Client: What are we starting from?

Consultant: The target is a homeodomain-like domain-containing protein from Solirubrobacter: MSPAAGRILTELQRALTASEPLDALAALTQLRAALDTYEHEQVRRALAQGESFAAIAREVGISRQAAHRRYRGLAAAPTFTPQTLRVLQLARGEAARLDADVVEVEHVVRVLVGRAHPSPAGTGPTQIGPRLRAILRELDRPIEVDDVRRALQAAVAV

The starting design is an 86-residue minibinder: MSERELRYMEIAYADGSVHIIFRSPNSPGESSVVFLRVDADGNPVGGIRYVVDVETLEIVRREVLSLEETQAELDRYRAALEAAAA

Computed backbone of the complex, before any changes:
Amino acid sequence: MSPAAGRILTELQRALTASEPLDALAALTQLRAALDTYEHEQVRRALAQGESFAAIAREVGISRQAAHRRYRGLAAAPTFTPQTLRVLQLARGEAARLDADVVEVEHVVRVLVGRAHPSPAGTGPTQIGPRLRAILRELDRPIEVDDVRRALQAAVAV
Amino acid sequence: MSERELRYMEIAYADGSVHIIFRSPNSPGESSVVFLRVDADGNPVGGIRYVVDVETLEIVRREVLSLEETQAELDRYRAALEAAAA
Repeated sequence: MSPAAGRILTELQRALTASEPLDALAALTQLRAALDTYEHEQVRRALAQGESFAAIAREVGISRQAAHRRYRGLAAAPTFTPQTLRVLQLARGEAARLDADVVEVEHVVRVLVGRAHPSPAGTGPTQIGPRLRAILRELDRPIEVDDVRRALQAAVAV
Repeated sequence: MSERELRYMEIAYADGSVHIIFRSPNSPGESSVVFLRVDADGNPVGGIRYVVDVETLEIVRREVLSLEETQAELDRYRAALEAAAA
């Protein structure tokens, strides 16, 4: 049972049975808020079940881009394996060794080619640079810059 | 990491799509790092290859991959993962 579902039923009944127009309007305002909450709950569940933003957008009657904006943050955080976190930690170290303020594509490349050296945990920038950001966008996934930033910070916490 | 360890990253999303970034040693004297995306059905969507001079570790060119080239790199990545898991 969802608390929002209970509120929908309560406020709908109040709106339909109100004898005064202002009481009906107040109930309708609460009903809209409860519907919005319930909609976001269902979108979150659909995303957790693996439904695409395109499928959600079709059912809601909005564009895929609008669905991404409207339901941003409801998707589960991206999954980063321990190996991925190690590579990101090494890329931060590479950036620091080269006195860079951001992690860029060249730092990731150096790590993957095998020339990076271990550095102390927590060394290096946690922001990604414009070229790495552009690549992530160009591959047509609405990746959130904050998702990668959180992964870089998680490599420190280990 | 050992020389046999595949150098890669994966970012997996709730919708089932994946970004894969990995080393792809294609030619003598050069190495590649490939950035690619796979959709929820397992099909390649797009890819970018950075060709690296193995002596200087500098990126010498950036190539946008065709869908066929992206599929070939994805197949190579999957084969390497299977070999590493054995």

All structures and binding effects here are computed rather than measured. The binder's first strand runs alongside target residues P78 to T84, making backbone hydrogen bonds. Its sheet covers a hydrophobic patch including the target's V109, L112 and I135, with salt bridges around the rim.

Client: What about I11V with L57V? The binder's I11 rests on the target's P78 and F80, and its L57 on V113.

Consultant: Predicted binding is about the same, so the starting design remains the current lead. V11 keeps both partners, and V57 moves to the target's R110 and R115. Smaller hydrophobic residues seem tolerated here.

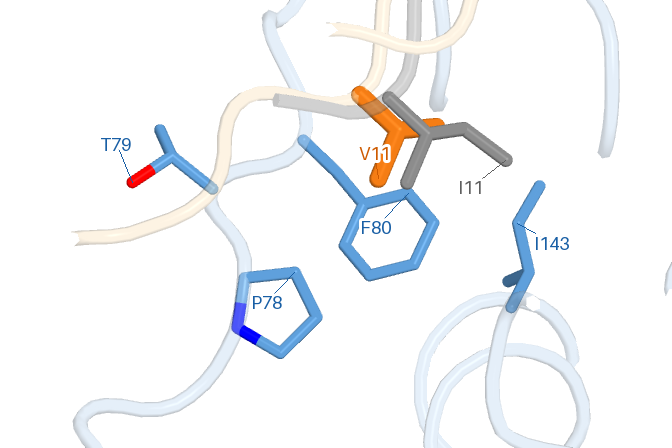
I11V near target P78 and F80, with the old side chain gray, the new one orange and target residues blue. Each close-up shows one of several predicted models, with close polar atoms joined by dashes; only those that persist from model to model count as bonds in the text.

Client: And R7L with V64R? Loop residue R7 touches target L112, while V64 has no regular partner.

Consultant: The prediction hardly moves, and neither edit is kept. L7 meets target V87 and V111, and R64 forms a salt bridge with E138, but two binder contacts with V113 disappear, perhaps offsetting the gains.

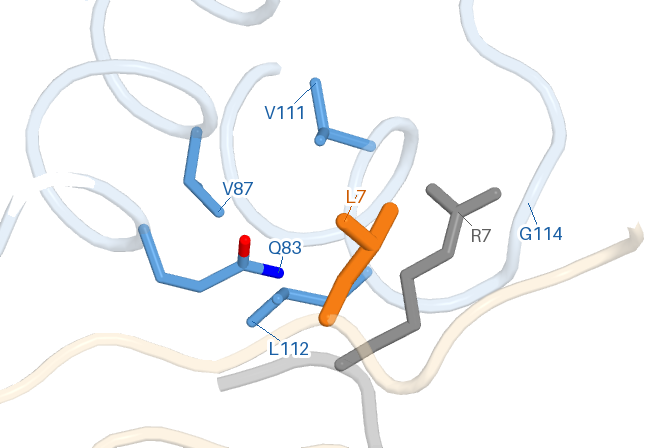
R7L near target V87, V111 and L112.

Client: M9F with F22I? M9, in the first strand, lies against target T84, V87 and L88; F22 grazes L112.

Consultant: This mutant is a poorer predicted binder, with no reliable placement on the target. A rigid ring may fit worse than flexible methionine, though F22I could also be responsible.

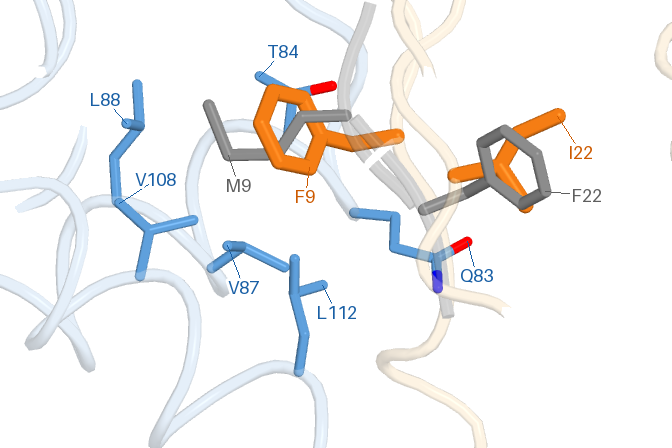
M9F and F22I with target T84, V87, L88 and L112.

Client: Suppose those positions change as M9Q and F22L, along with R7A, also beside target L112?

Consultant: Predicted binding is poorer, and the docking is uncertain. Glutamine may be too polar for the target's V87 and L88, but the three edits cannot be separated.

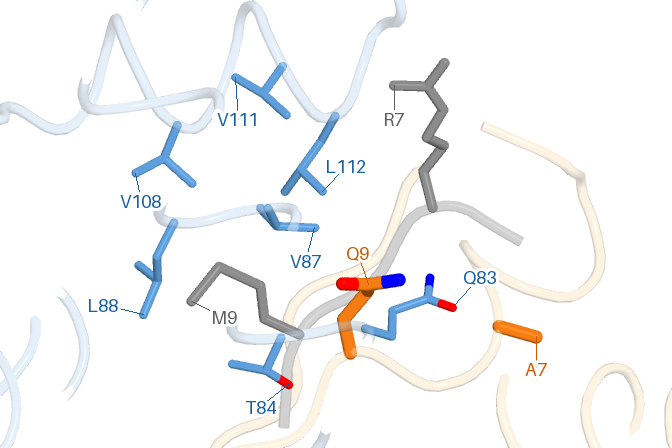
M9Q and R7A, overlaid on the earlier design's pose, near target V87, L88 and L112.

Client: Y8H, A12M and D15T? Y8 touches target Q83, A12's backbone bonds to T79, and D15 pairs with R141.

Consultant: Together they make a poorer predicted binder whose position is unresolved. Threonine cannot supply the charge for the R141 salt bridge, which is one possible cause.

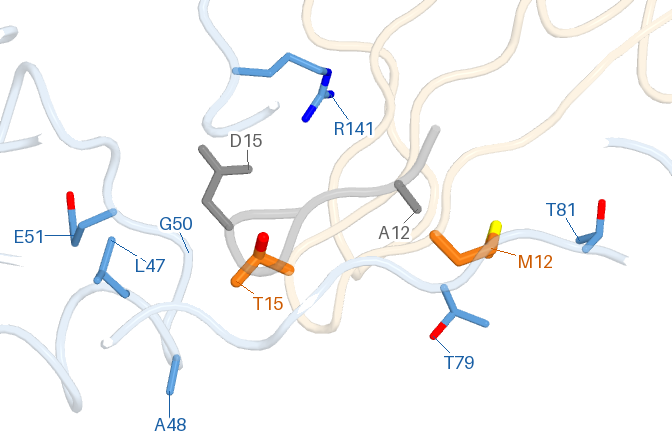
A12M and D15T with target T79, T81 and R141.

Client: How about R7M and L57Y, at the loop positions touching target L112 and V113?

Consultant: They leave an equivalent predicted binder and are not adopted. M7 retains L112, while Y57 spans R110, V113 and R115. Extra contact in these loops apparently adds little.

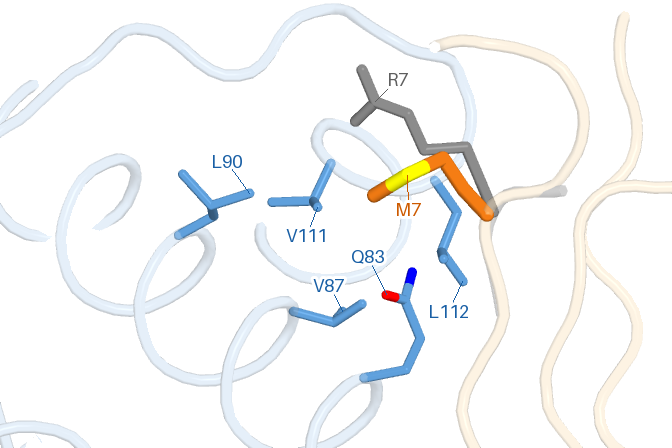
R7M near target V87 and L112, with the old binder overlaid on the new pose.

Client: A12L with Y50I? A12 has that backbone bond to target T79, and Y50, in the fourth strand, covers V105 and I135.

Consultant: This is a better predicted binder and becomes the current lead. L12 preserves the bond and adds side-chain contact with T79 and T81, while I50 keeps only I135. Leucine plausibly reinforces the strand pairing, although neither edit appears alone.

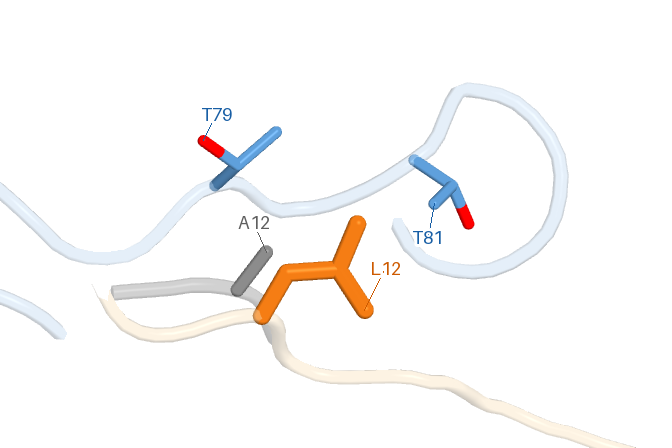
A12L beside target T79 and T81.

Client: D15E with L36R? D15 pairs with target R141, and L36 makes no lasting target contact.

Consultant: The result is a far poorer predicted binder, without a dependable pose. Glutamate retains the charge, so its extra length may matter, or arginine may disturb the binder's third strand.

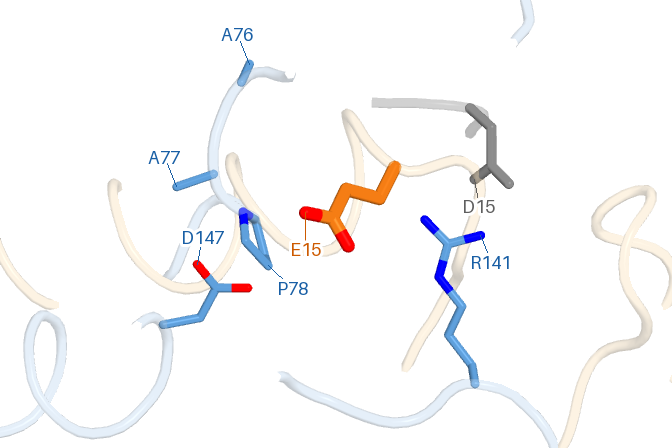
D15E near target P78 and R141, overlaid on the earlier design's pose.

Client: M9Q with H19W? M9 meets target T84, V87 and L88; H19, in the second strand, meets L139, R141 and I143.

Consultant: Predicted binding is far poorer, and no convincing complex emerges. Glutamine again makes a hydrophobic contact polar, and tryptophan may crowd the target's loop.

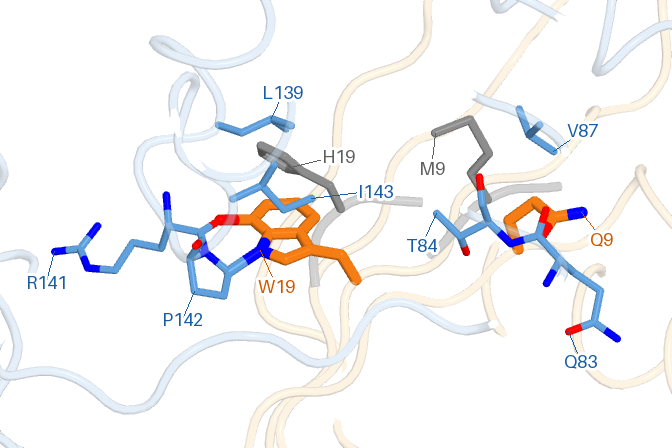
H19W and M9Q with target V87, L139, R141 and I143.

Client: Y8I and D15I, replacing the partners of target Q83 and R141?

Consultant: That pair also gives a far poorer predicted binder, with its placement in doubt. Isoleucine offers neither charge nor side-chain hydrogen bonds, which may suit these polar partners badly.

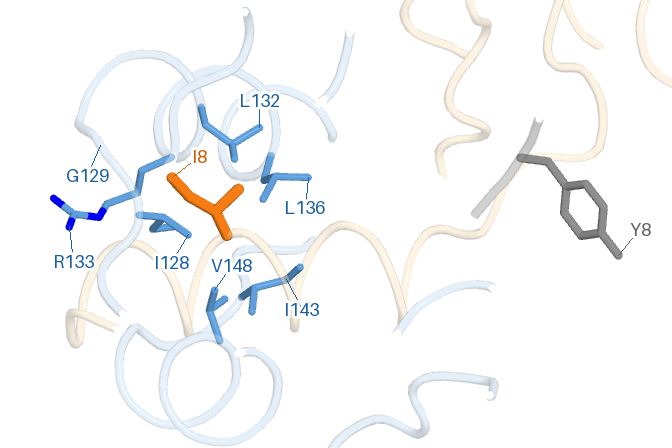
Y8I, overlaid on the earlier design's pose, with target L132, L136 and I143.

Client: Y8H, R23A and A86S? Y8 touches target Q83, R23 lies over L112 and V113, and A86 is the binder's free end.

Consultant: The mutant is a better predicted binder, so all three enter the current lead. H8 keeps Q83, A23 keeps L112, and S86 stays unengaged. Removing a long, charged side chain from a hydrophobic surface may help, but the contacts do not settle it.

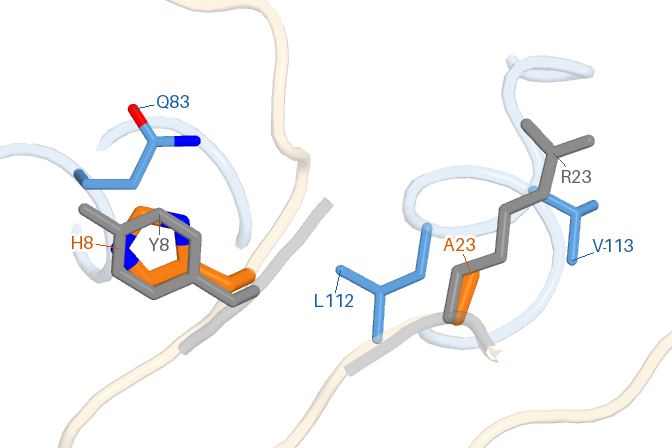
Y8H and R23A with target Q83, L112 and V113.

Client: I11P with A14I? I11 sits on target P78 and F80, and A14 just brushes A76.

Consultant: A far poorer predicted binder results, with no trustworthy pose. Unlike the valine tolerated earlier, proline lacks a backbone NH and could distort the pairing strand. A14I may contribute too.

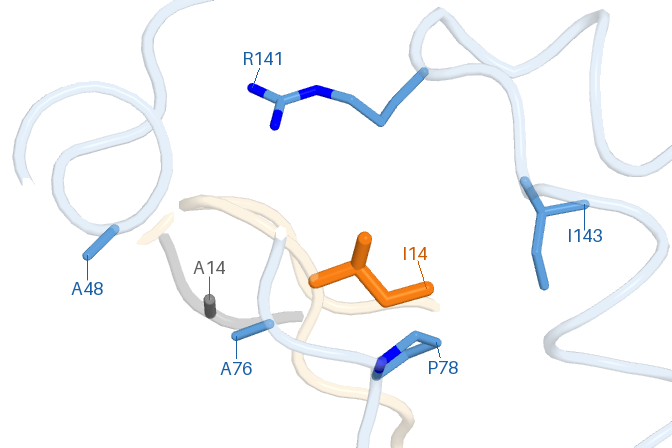
A14I near target A76 and P78, overlaid on the earlier design's pose.

Client: D15F with V52I? D15 pairs with target R141, and V52 contacts V109.

Consultant: This one is a poorer predicted binder. I52 keeps V109, while F15 gives up the salt bridge and touches target F53. Every mutant replacing D15 has fared worse, suggesting aspartate matters, though other edits always accompany the change.

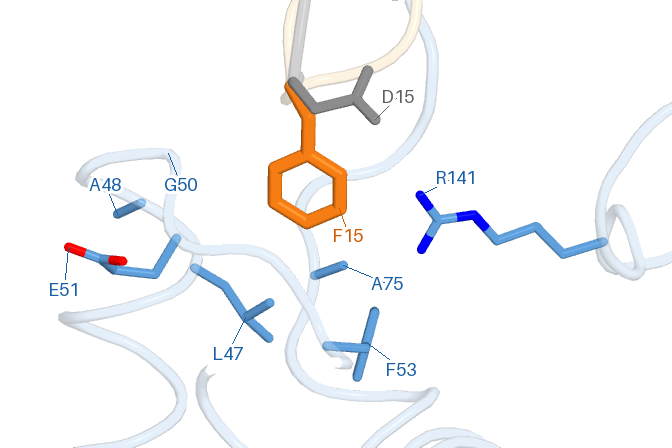
D15F with target F53 and R141.

Client: H8T and F35W? H8 touches target Q83; F35, in the third strand, covers V105, L132, I135 and L136.

Consultant: Predicted binding is essentially unchanged, and the current lead stands. T8 hydrogen-bonds to Q83, and W35 trades V105 and L132 for L139 and I143. The patch seems to accommodate a larger ring without rewarding it.

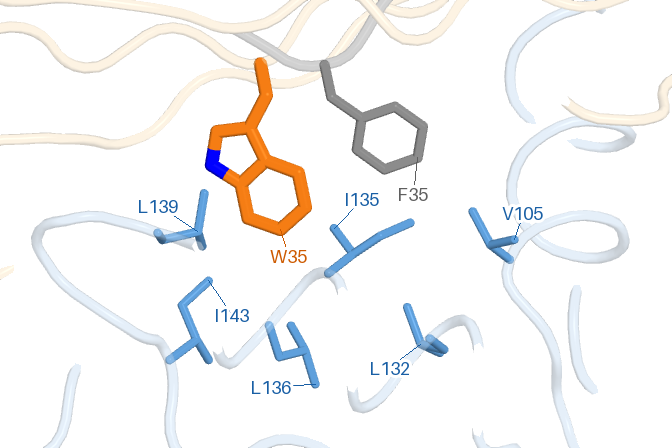
F35W among target V105, I135, L136 and L139.

Client: What if that same F35 changes as F35Y, together with I21P? I21 lies against target L112.

Consultant: Then the design is a far poorer predicted binder and has no credible docking. Proline could break up the second strand, and tyrosine could bury a hydroxyl among hydrophobic residues.

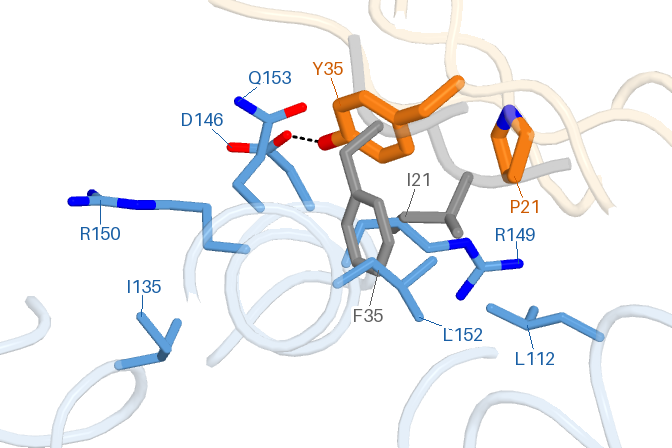
F35Y and I21P with target L112 and I135.

Client: I50Y with T70V? I50 touches target I135, while T70, in the binder's helix, has no consistent target contact.

Consultant: The pair yields a better predicted binder and joins the current lead. The restored Y50 keeps I135 and hydrogen-bonds to E138, so it seems suited to this boundary between hydrophobic and charged surface. That points to A12L as the likelier source of the earlier gain. V70 makes no stable target contact but could help indirectly.

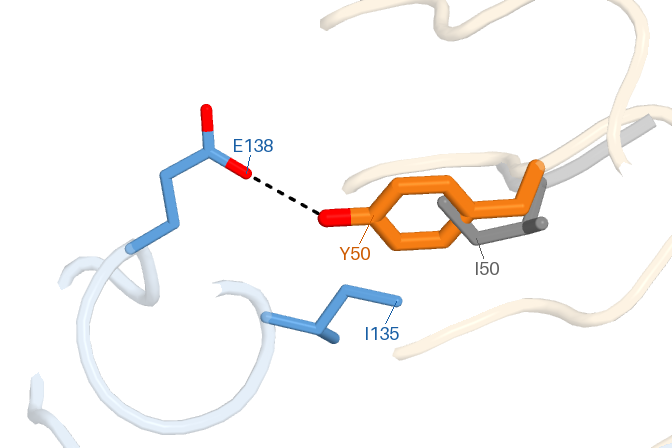
I50Y with target I135 and E138, with the old binder overlaid on the new pose.

Client: N26V and S31P? N26 has no regular target partner, and S31 only skims V113.

Consultant: It is a comparable predicted binder, so neither edit stays. Neither new residue engages the target steadily, which probably explains the small effect.

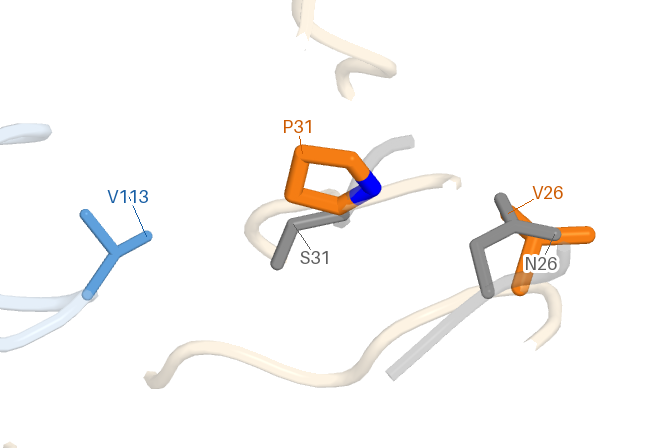
S31P and N26V with target V113.

Client: Which design comes out best overall?

Consultant: The one carrying Y8H, A12L, R23A, T70V and A86S, with tyrosine back at position 50: MSERELRHMEILYADGSVHIIFASPNSPGESSVVFLRVDADGNPVGGIRYVVDVETLEIVRREVLSLEEVQAELDRYRAALEAAAS

It is a far better predicted binder than the start, and its interface is modelled with confidence.

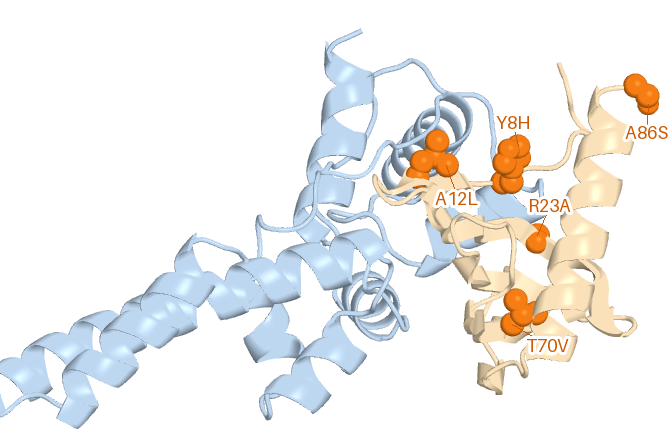
The final complex, with the target pale blue, the binder pale orange and side chains differing from the start as orange spheres.

Client: So what does this target want from a binder?

Consultant: The predictions favor an intact edge strand, with binder E10 and L12 making backbone bonds to target T79, T81 and T84. Alongside it, they favor methionine at binder position 9 against V87 and L88, and isoleucine or valine at 11 against P78 and F80.

Across the sheet, the favored design uses small hydrophobic residues, A23, V33 and V52, over the target's V109 and L112. It places aromatic F35 and Y50 over I135, with tryptophan also tolerated at 35. At the rim, binder D15 and H19 meet target R141, R37 meets D140, and Y50 and R62 meet E138.

Binder positions 7 and 57 look permissive. The predictions argue against replacing D15 or M9, or putting proline at strand positions 11 and 21, although each warning rests on mutants with more than one edit.